The target is a DUF6968 family protein from Nocardia.

Target sequence: MNAREFGPPLGTRTVATASGSVDVTIGRPRQDSARPRIYLCPYRIGDRADAYAEGIDQVHALMSAIHSVSAILKIPRDWPGN

Starting nanobody, numbered sequentially along the chain: QVQLQESGGGLVQAGGSLRLSCAASGRTFGLLSMGWFRQAPGKEREFVAAITFIGDTTKYVDSVKGRFTISRDNSKNTVYLEMNSLKPEDTAVYYCGAAYTGSDGIIIAELYAYWGQGTQVTVSS

All structures and outcomes described here are computational predictions, assessed at the binding interface rather than measured.

## Trial 1: Y100->Q

In the prediction, Y100->Q seemed to hurt binding. The tyrosine, in the binder's CDR3, had rested against target helix residues M63, S64 and H67, with a backbone hydrogen bond to S64. With glutamine, the binder could not be placed reliably, which suggested that a flexible amide was a poor substitute for the broad ring. The starting nanobody remained the working design.

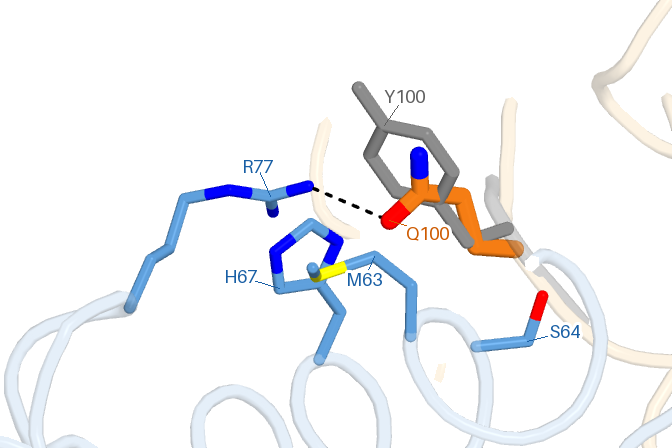
Y100->Q with target M63, S64, H67 and R77, showing the old side chain in gray, the new one in orange and the target residues in blue. Each close-up shows one of several predicted models, with close polar atoms joined by dashes; the text counts only contacts that most of the models share.

## Trial 2: Mutations in CDR2 and CDR3

The combination of F53->L, T101->V, S103->W and L111->W was predicted to come out far ahead of the working design. In CDR2, L53 kept the phenylalanine's contacts with target I38 and E54 but gave up G55, I56 and H60. In CDR3, T101 had only grazed target S68, whereas V101 lay against target Y43. W103 traded the serine's hydrogen bonds to target E54 for packing against R4, and position 111 moved from target S68 and I72 to Y43, R48 and A51.

The whole binder shifted. Its D56 gained a salt bridge with target R35, while its Y100 paired backbones with target E54 and reached S68. Binder L31 lost target I56 and a hydrogen bond to H60, and binder D104 lost its salt bridge with target R4. Nonpolar packing on the target's strands may have outweighed these losses, although no mutation could be credited alone. All four were carried forward.

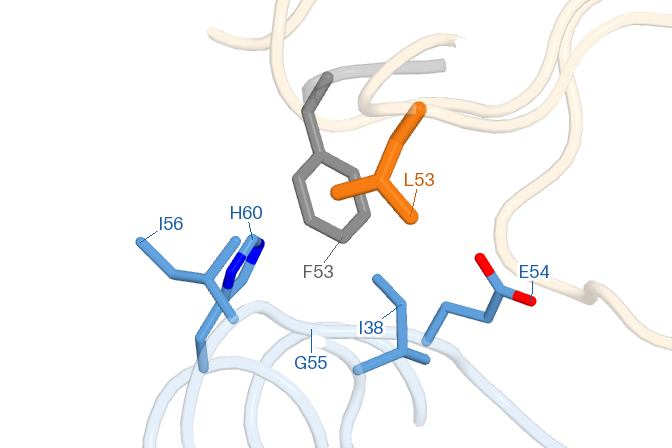
F53->L with target I38, E54, G55, I56 and H60.

## Trial 3: V101->D

With V101->D, predicted affinity diminished versus the working design. Like valine, the aspartate touched target Y43, and it added packing against target Y52 and hydrogen bonds to Y43 and the Y52 backbone. These extra contacts probably failed to repay the cost of stripping water from a charged group beside aromatic rings. Valine stayed.

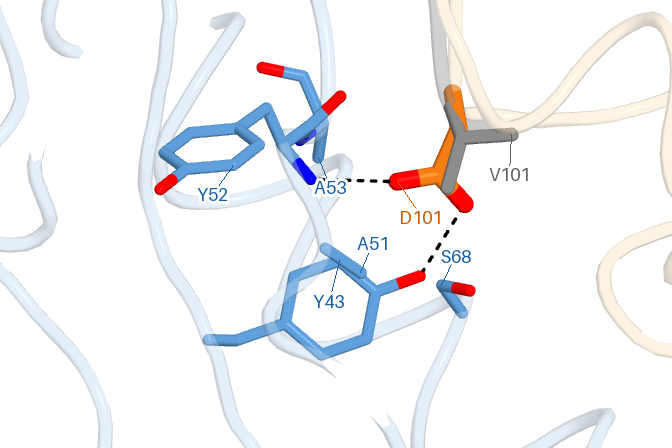
V101->D with target Y43, A51, Y52, A53 and S68.

## Trial 4: Positions 31, 104 and 113

The variant carrying L31->Y, D104->R and A113->P gained a great deal of predicted affinity. In CDR1, Y31 leaned on target H60 as leucine had. In CDR3, R104 brushed target D50 and Y52, where aspartate had lacked a stable partner, and P113 turned a marginal contact with target A71 into firmer packing.

A positive charge may have suited the neighborhood of D50, and proline may have stiffened the loop, but the contributions were not separated. All three mutations entered the working design.

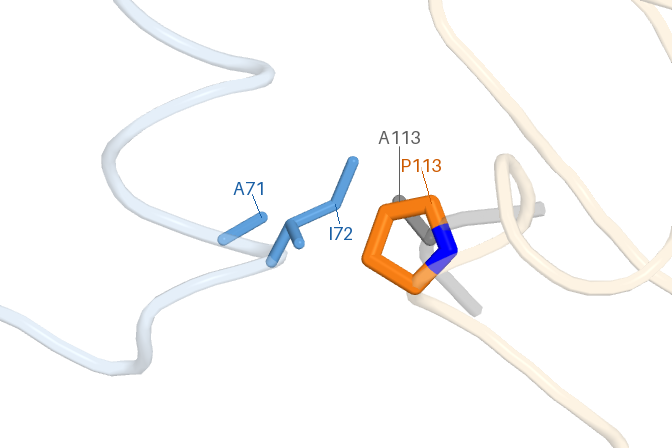
A113->P beside target A71 and I72.

## Trial 5: D56->P

D56->P appeared to hurt modelled binding badly. This CDR2 aspartate had formed a salt bridge with target R35, while proline found no lasting contact. Binder Y100 also lost its backbone pairing with target E54, and binder L53 and I54 left target E54 and R37, respectively.

New contacts, from binder Y31 to target S64 and H67 and from binder I54 to target G55, did not compensate. The salt bridge seemed worth having despite the like charge of target E54 nearby, though proline may also have distorted the loop. D56 was kept.

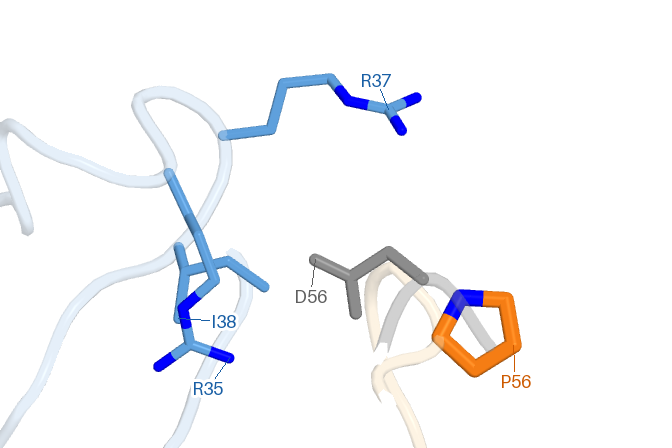
D56->P with target R35, R37 and I38.

## Trial 6: Positions 31, 53 and 104

If tested together, Y31->N, L53->I and R104->L were expected to fall far behind the working design. The original residues had touched target H60, E54 and, faintly, D50 and Y52, respectively. No dependable binding arrangement emerged for the variant, so contacts could not show which change mattered. The set was dropped.

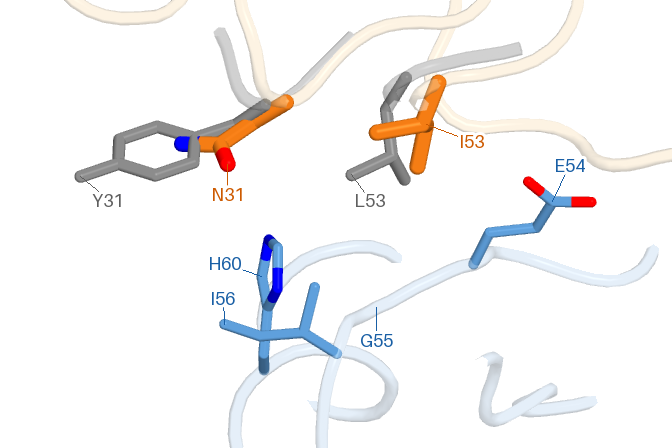
L53->I and Y31->N with target E54, G55, I56 and H60.

## Trial 7: Positions 31, 100 and 102

After Y31->F, Y100->F and G102->S, computed affinity fell sharply. The binder's position became uncertain. Both tyrosines had lost their hydroxyls, Y31 beside target H60 and Y100 beside target S64, H67 and S68. Binder G102 had paired its backbone with target Y52, and adding a side chain may have crowded that close approach, though this was not isolated. The working design was unchanged.

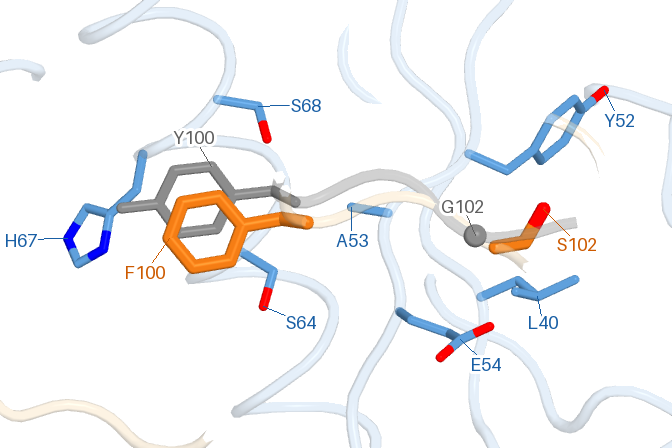
Y100->F and G102->S with target L40, Y52, A53, E54, S64, H67 and S68.

## Trial 8: Mutations in CDR1 and CDR3

The binder with Y31->F, Y100->F, R104->K and P113->M lost much of its predicted affinity. Locally, little looked amiss: F100 preserved the tyrosine's contacts, K104 settled against target Y52, and M113 reached target I72 as well as A71.

However, F31 no longer held target H60, and binder T52, V101 and Y114 lost their packing against target E54, Y43 and A71, respectively. The interface seemed to have loosened well beyond the mutated sites, and none of these mutations was kept.

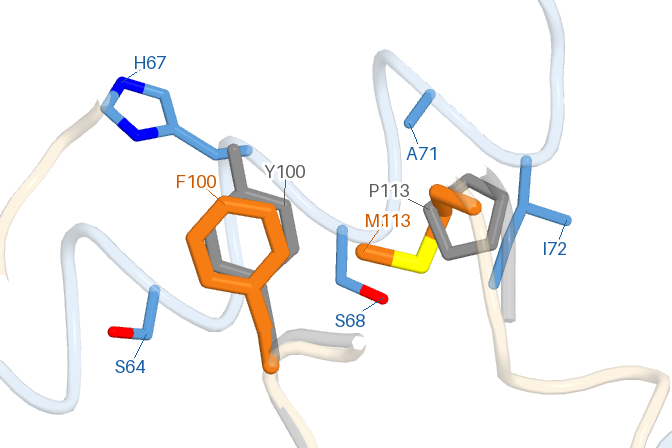
Y100->F and P113->M with target S64, H67, S68, A71 and I72.

## Trial 9: I54->L

I54->L seemed to help predicted binding. In CDR2, isoleucine had rested on target loop residues R37 and I38, and leucine kept both while also reaching target I56. The two side chains are the same size, but leucine branches farther from the backbone, which probably fitted this patch better. L54 joined the working design.

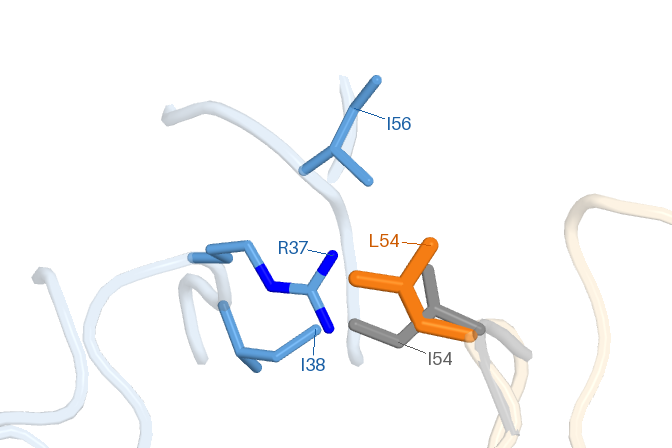
I54->L with target R37, I38 and I56.

## Trial 10: T57->V

T57->V was predicted to come out behind the working design. The CDR2 threonine had only skimmed target R35. Valine packed against that arginine, and binder T52 gained a hydrogen bond to it, but binder L54 lost its new contact with target I56. Tightening one part of the loop apparently cost a more useful contact nearby, and T57 was retained.

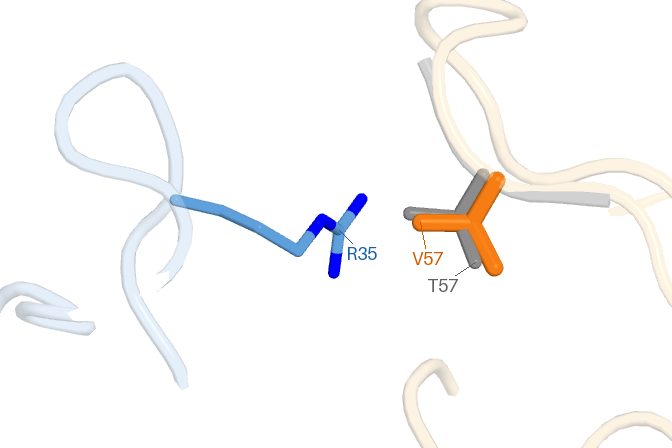
T57->V beside target R35.

## Trial 11: Positions 53, 54, 110 and 114

With L53->D, L54->I, E110->K and Y114->R, modelled affinity was greatly diminished. The complex could not be predicted with confidence. Binder L53 had lain against target E54, which might repel an aspartate, and binder E110 had made a backbone hydrogen bond to target R48, which might repel a lysine. The set also reversed the gain at position 54 and replaced the ring resting on target A71. It was discarded, with no single cause established.

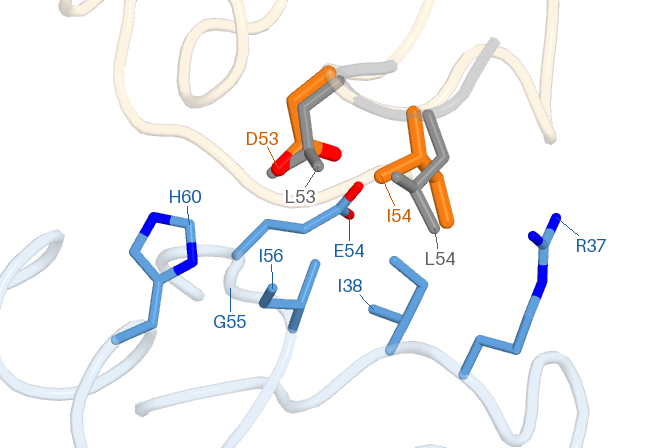
L53->D and L54->I laid onto the earlier design's pose, with target R37, I38, E54, G55, I56 and H60.

## Trial 12: Positions 53, 54 and 100

The L53->I, L54->P and Y100->D variant suffered a large loss of predicted affinity. It had no convincing placement on the target. Binder Y100 had covered target S64, H67 and S68 and by now also formed a hydrogen bond to target R77, a span that aspartate was unlikely to match. The CDR2 mutations may also have disturbed the leucines' packing on target E54, R37, I38 and I56. None was adopted.

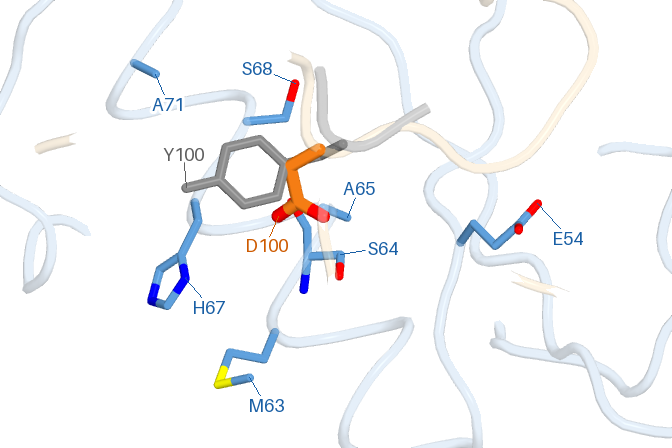
Y100->D laid onto the earlier design's pose, with target E54, M63, S64, A65, H67, S68 and A71.

## Trial 13: Positions 27, 56, 102 and 104

Together, R27->G, D56->N, G102->P and R104->G seemed very harmful to computed binding. The variant's contacts could not be established. Removing R27 from CDR1 might have eased repulsion from target R77, but N56 lacked the charge for a salt bridge with target R35. Proline, rigid and without an amide hydrogen, could have disrupted backbone pairing with target Y52, and G104 had no side chain to extend toward target D50. The working design stood.

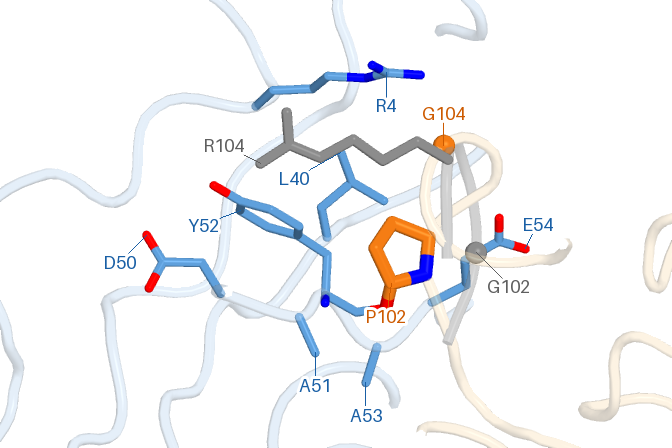
G102->P and R104->G with target R4, L40, D50, A51, Y52, A53 and E54.

## Trial 14: Positions 31, 100 and 101

A binder with Y31->R, Y100->W and V101->I was expected to trail the working design by a wide margin. The old side chains had fitted against target H60, the helix around S64, and Y43, respectively. Tryptophan and isoleucine kept similar chemistry but added bulk, so crowding was plausible, although the modelled complex was too uncertain to show it. These mutations were left behind.

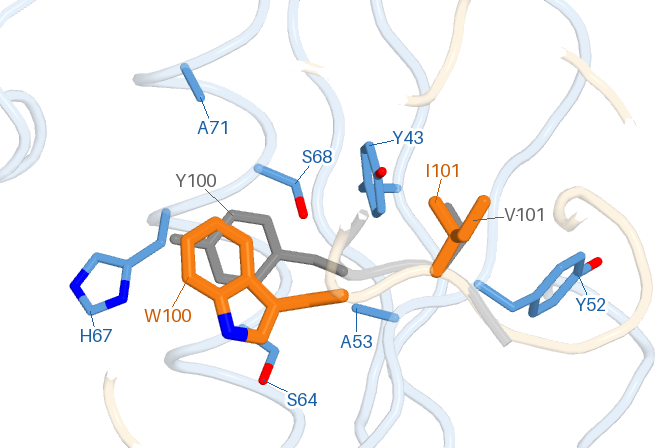
Y100->W and V101->I with target Y43, Y52, A53, S64, H67, S68 and A71.

## Trial 15: R104->L

With R104->L, predicted affinity dropped steeply. Arginine had made only glancing contact with target D50 and Y52, and leucine made none that persisted. Elsewhere, binder Y31 lost target H60, yet binder W103 gained a backbone hydrogen bond to target E54, and binder R27 and D56 were no longer close to like charges.

These contacts did not explain so large a loss. Longer-range attraction between arginine and target D50 was one possible factor. R104 was kept.

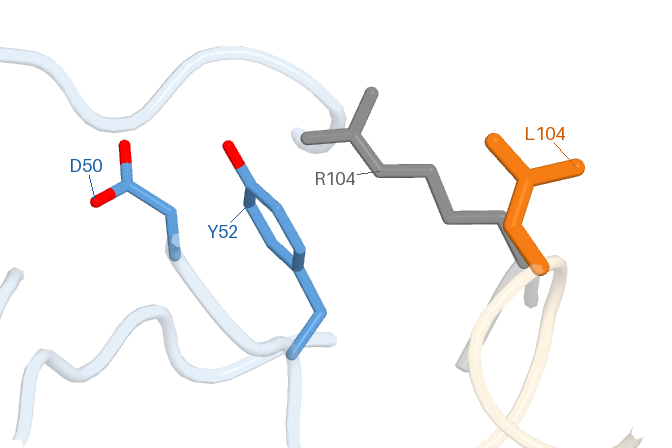
R104->L beside target D50 and Y52.

## Trial 16: Positions 27, 56, 100 and 104

The variant combining R27->I, D56->S, Y100->F and R104->H lost affinity heavily in the prediction. No trustworthy bound structure was obtained. I27 removed a positive charge near target R77, but F100 lacked the hydroxyl that had probably bonded to that residue. S56 could not form a salt bridge with target R35, and H104 would be mostly neutral near target D50. Any of these could have contributed, and the set was rejected.

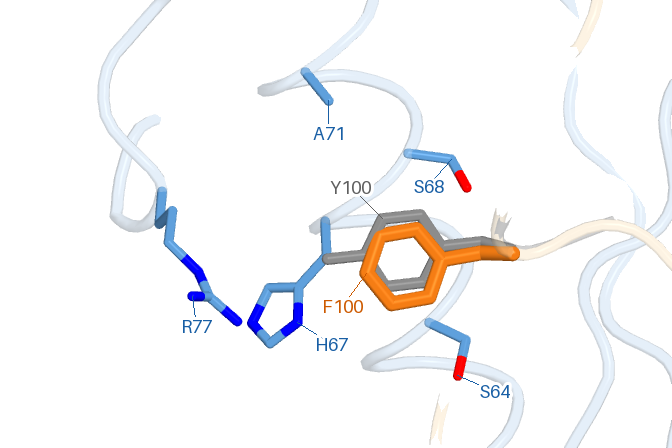
Y100->F with target S64, H67, S68, A71 and R77.

## What the predictions favor

The best design overall was the working design from trial 9, which had a confidently modelled interface and was predicted to bind far better than the start. It carried L31->Y, F53->L, I54->L, T101->V, S103->W, D104->R, L111->W and A113->P.

Final sequence: QVQLQESGGGLVQAGGSLRLSCAASGRTFGYLSMGWFRQAPGKEREFVAAITLLGDTTKYVDSVKGRFTISRDNSKNTVYLEMNSLKPEDTAVYYCGAAYVGWRGIIIAEWYPYWGQGTQVTVSS

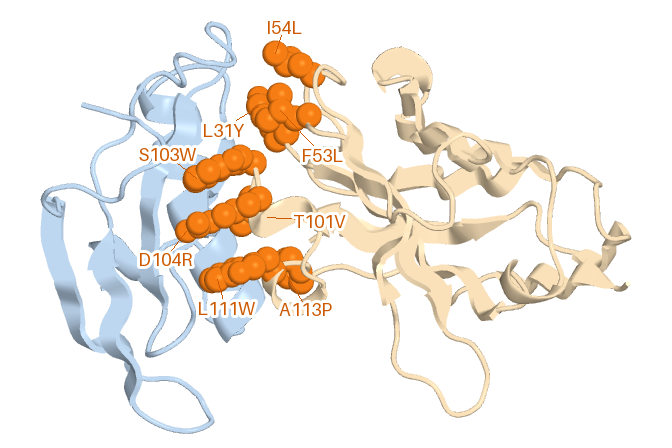
The whole final complex, with the target in pale blue, the binder in pale orange and side chains that differ from the start as orange spheres.

The predictions favored a CDR3 that bridged the target's strands and helix. Binder Y100 and G102 paired backbones with target E54 and Y52, while the Y100 ring covered target S64, H67 and S68. Nonpolar side chains surrounded this core: V101 on target Y43, W103 on target R4 and Y52, W111 across target Y43, I45, R48 and A51, and P113 and Y114 on target A71. Arginine was strongly preferred to leucine at binder position 104, despite its light contact.

In CDR2, the favored residues were L53 against target E54, L54 against target R37, I38 and I56, and an acidic D56 facing target R35. In CDR1, Y31 supplied a ring against target H60. Single mutations supported the choices at binder positions 54, 56, 57, 100, 101 and 104, while the other changes were judged only in groups.

The predictions argued against proline at 56, valine at 57, glutamine at 100 and a negative charge at 101. Every variant that replaced Y100 or G102 fell behind, usually with other mutations present. Added contacts were not enough in themselves, particularly when they put a charge against the target's aromatic patch or came at the expense of existing packing.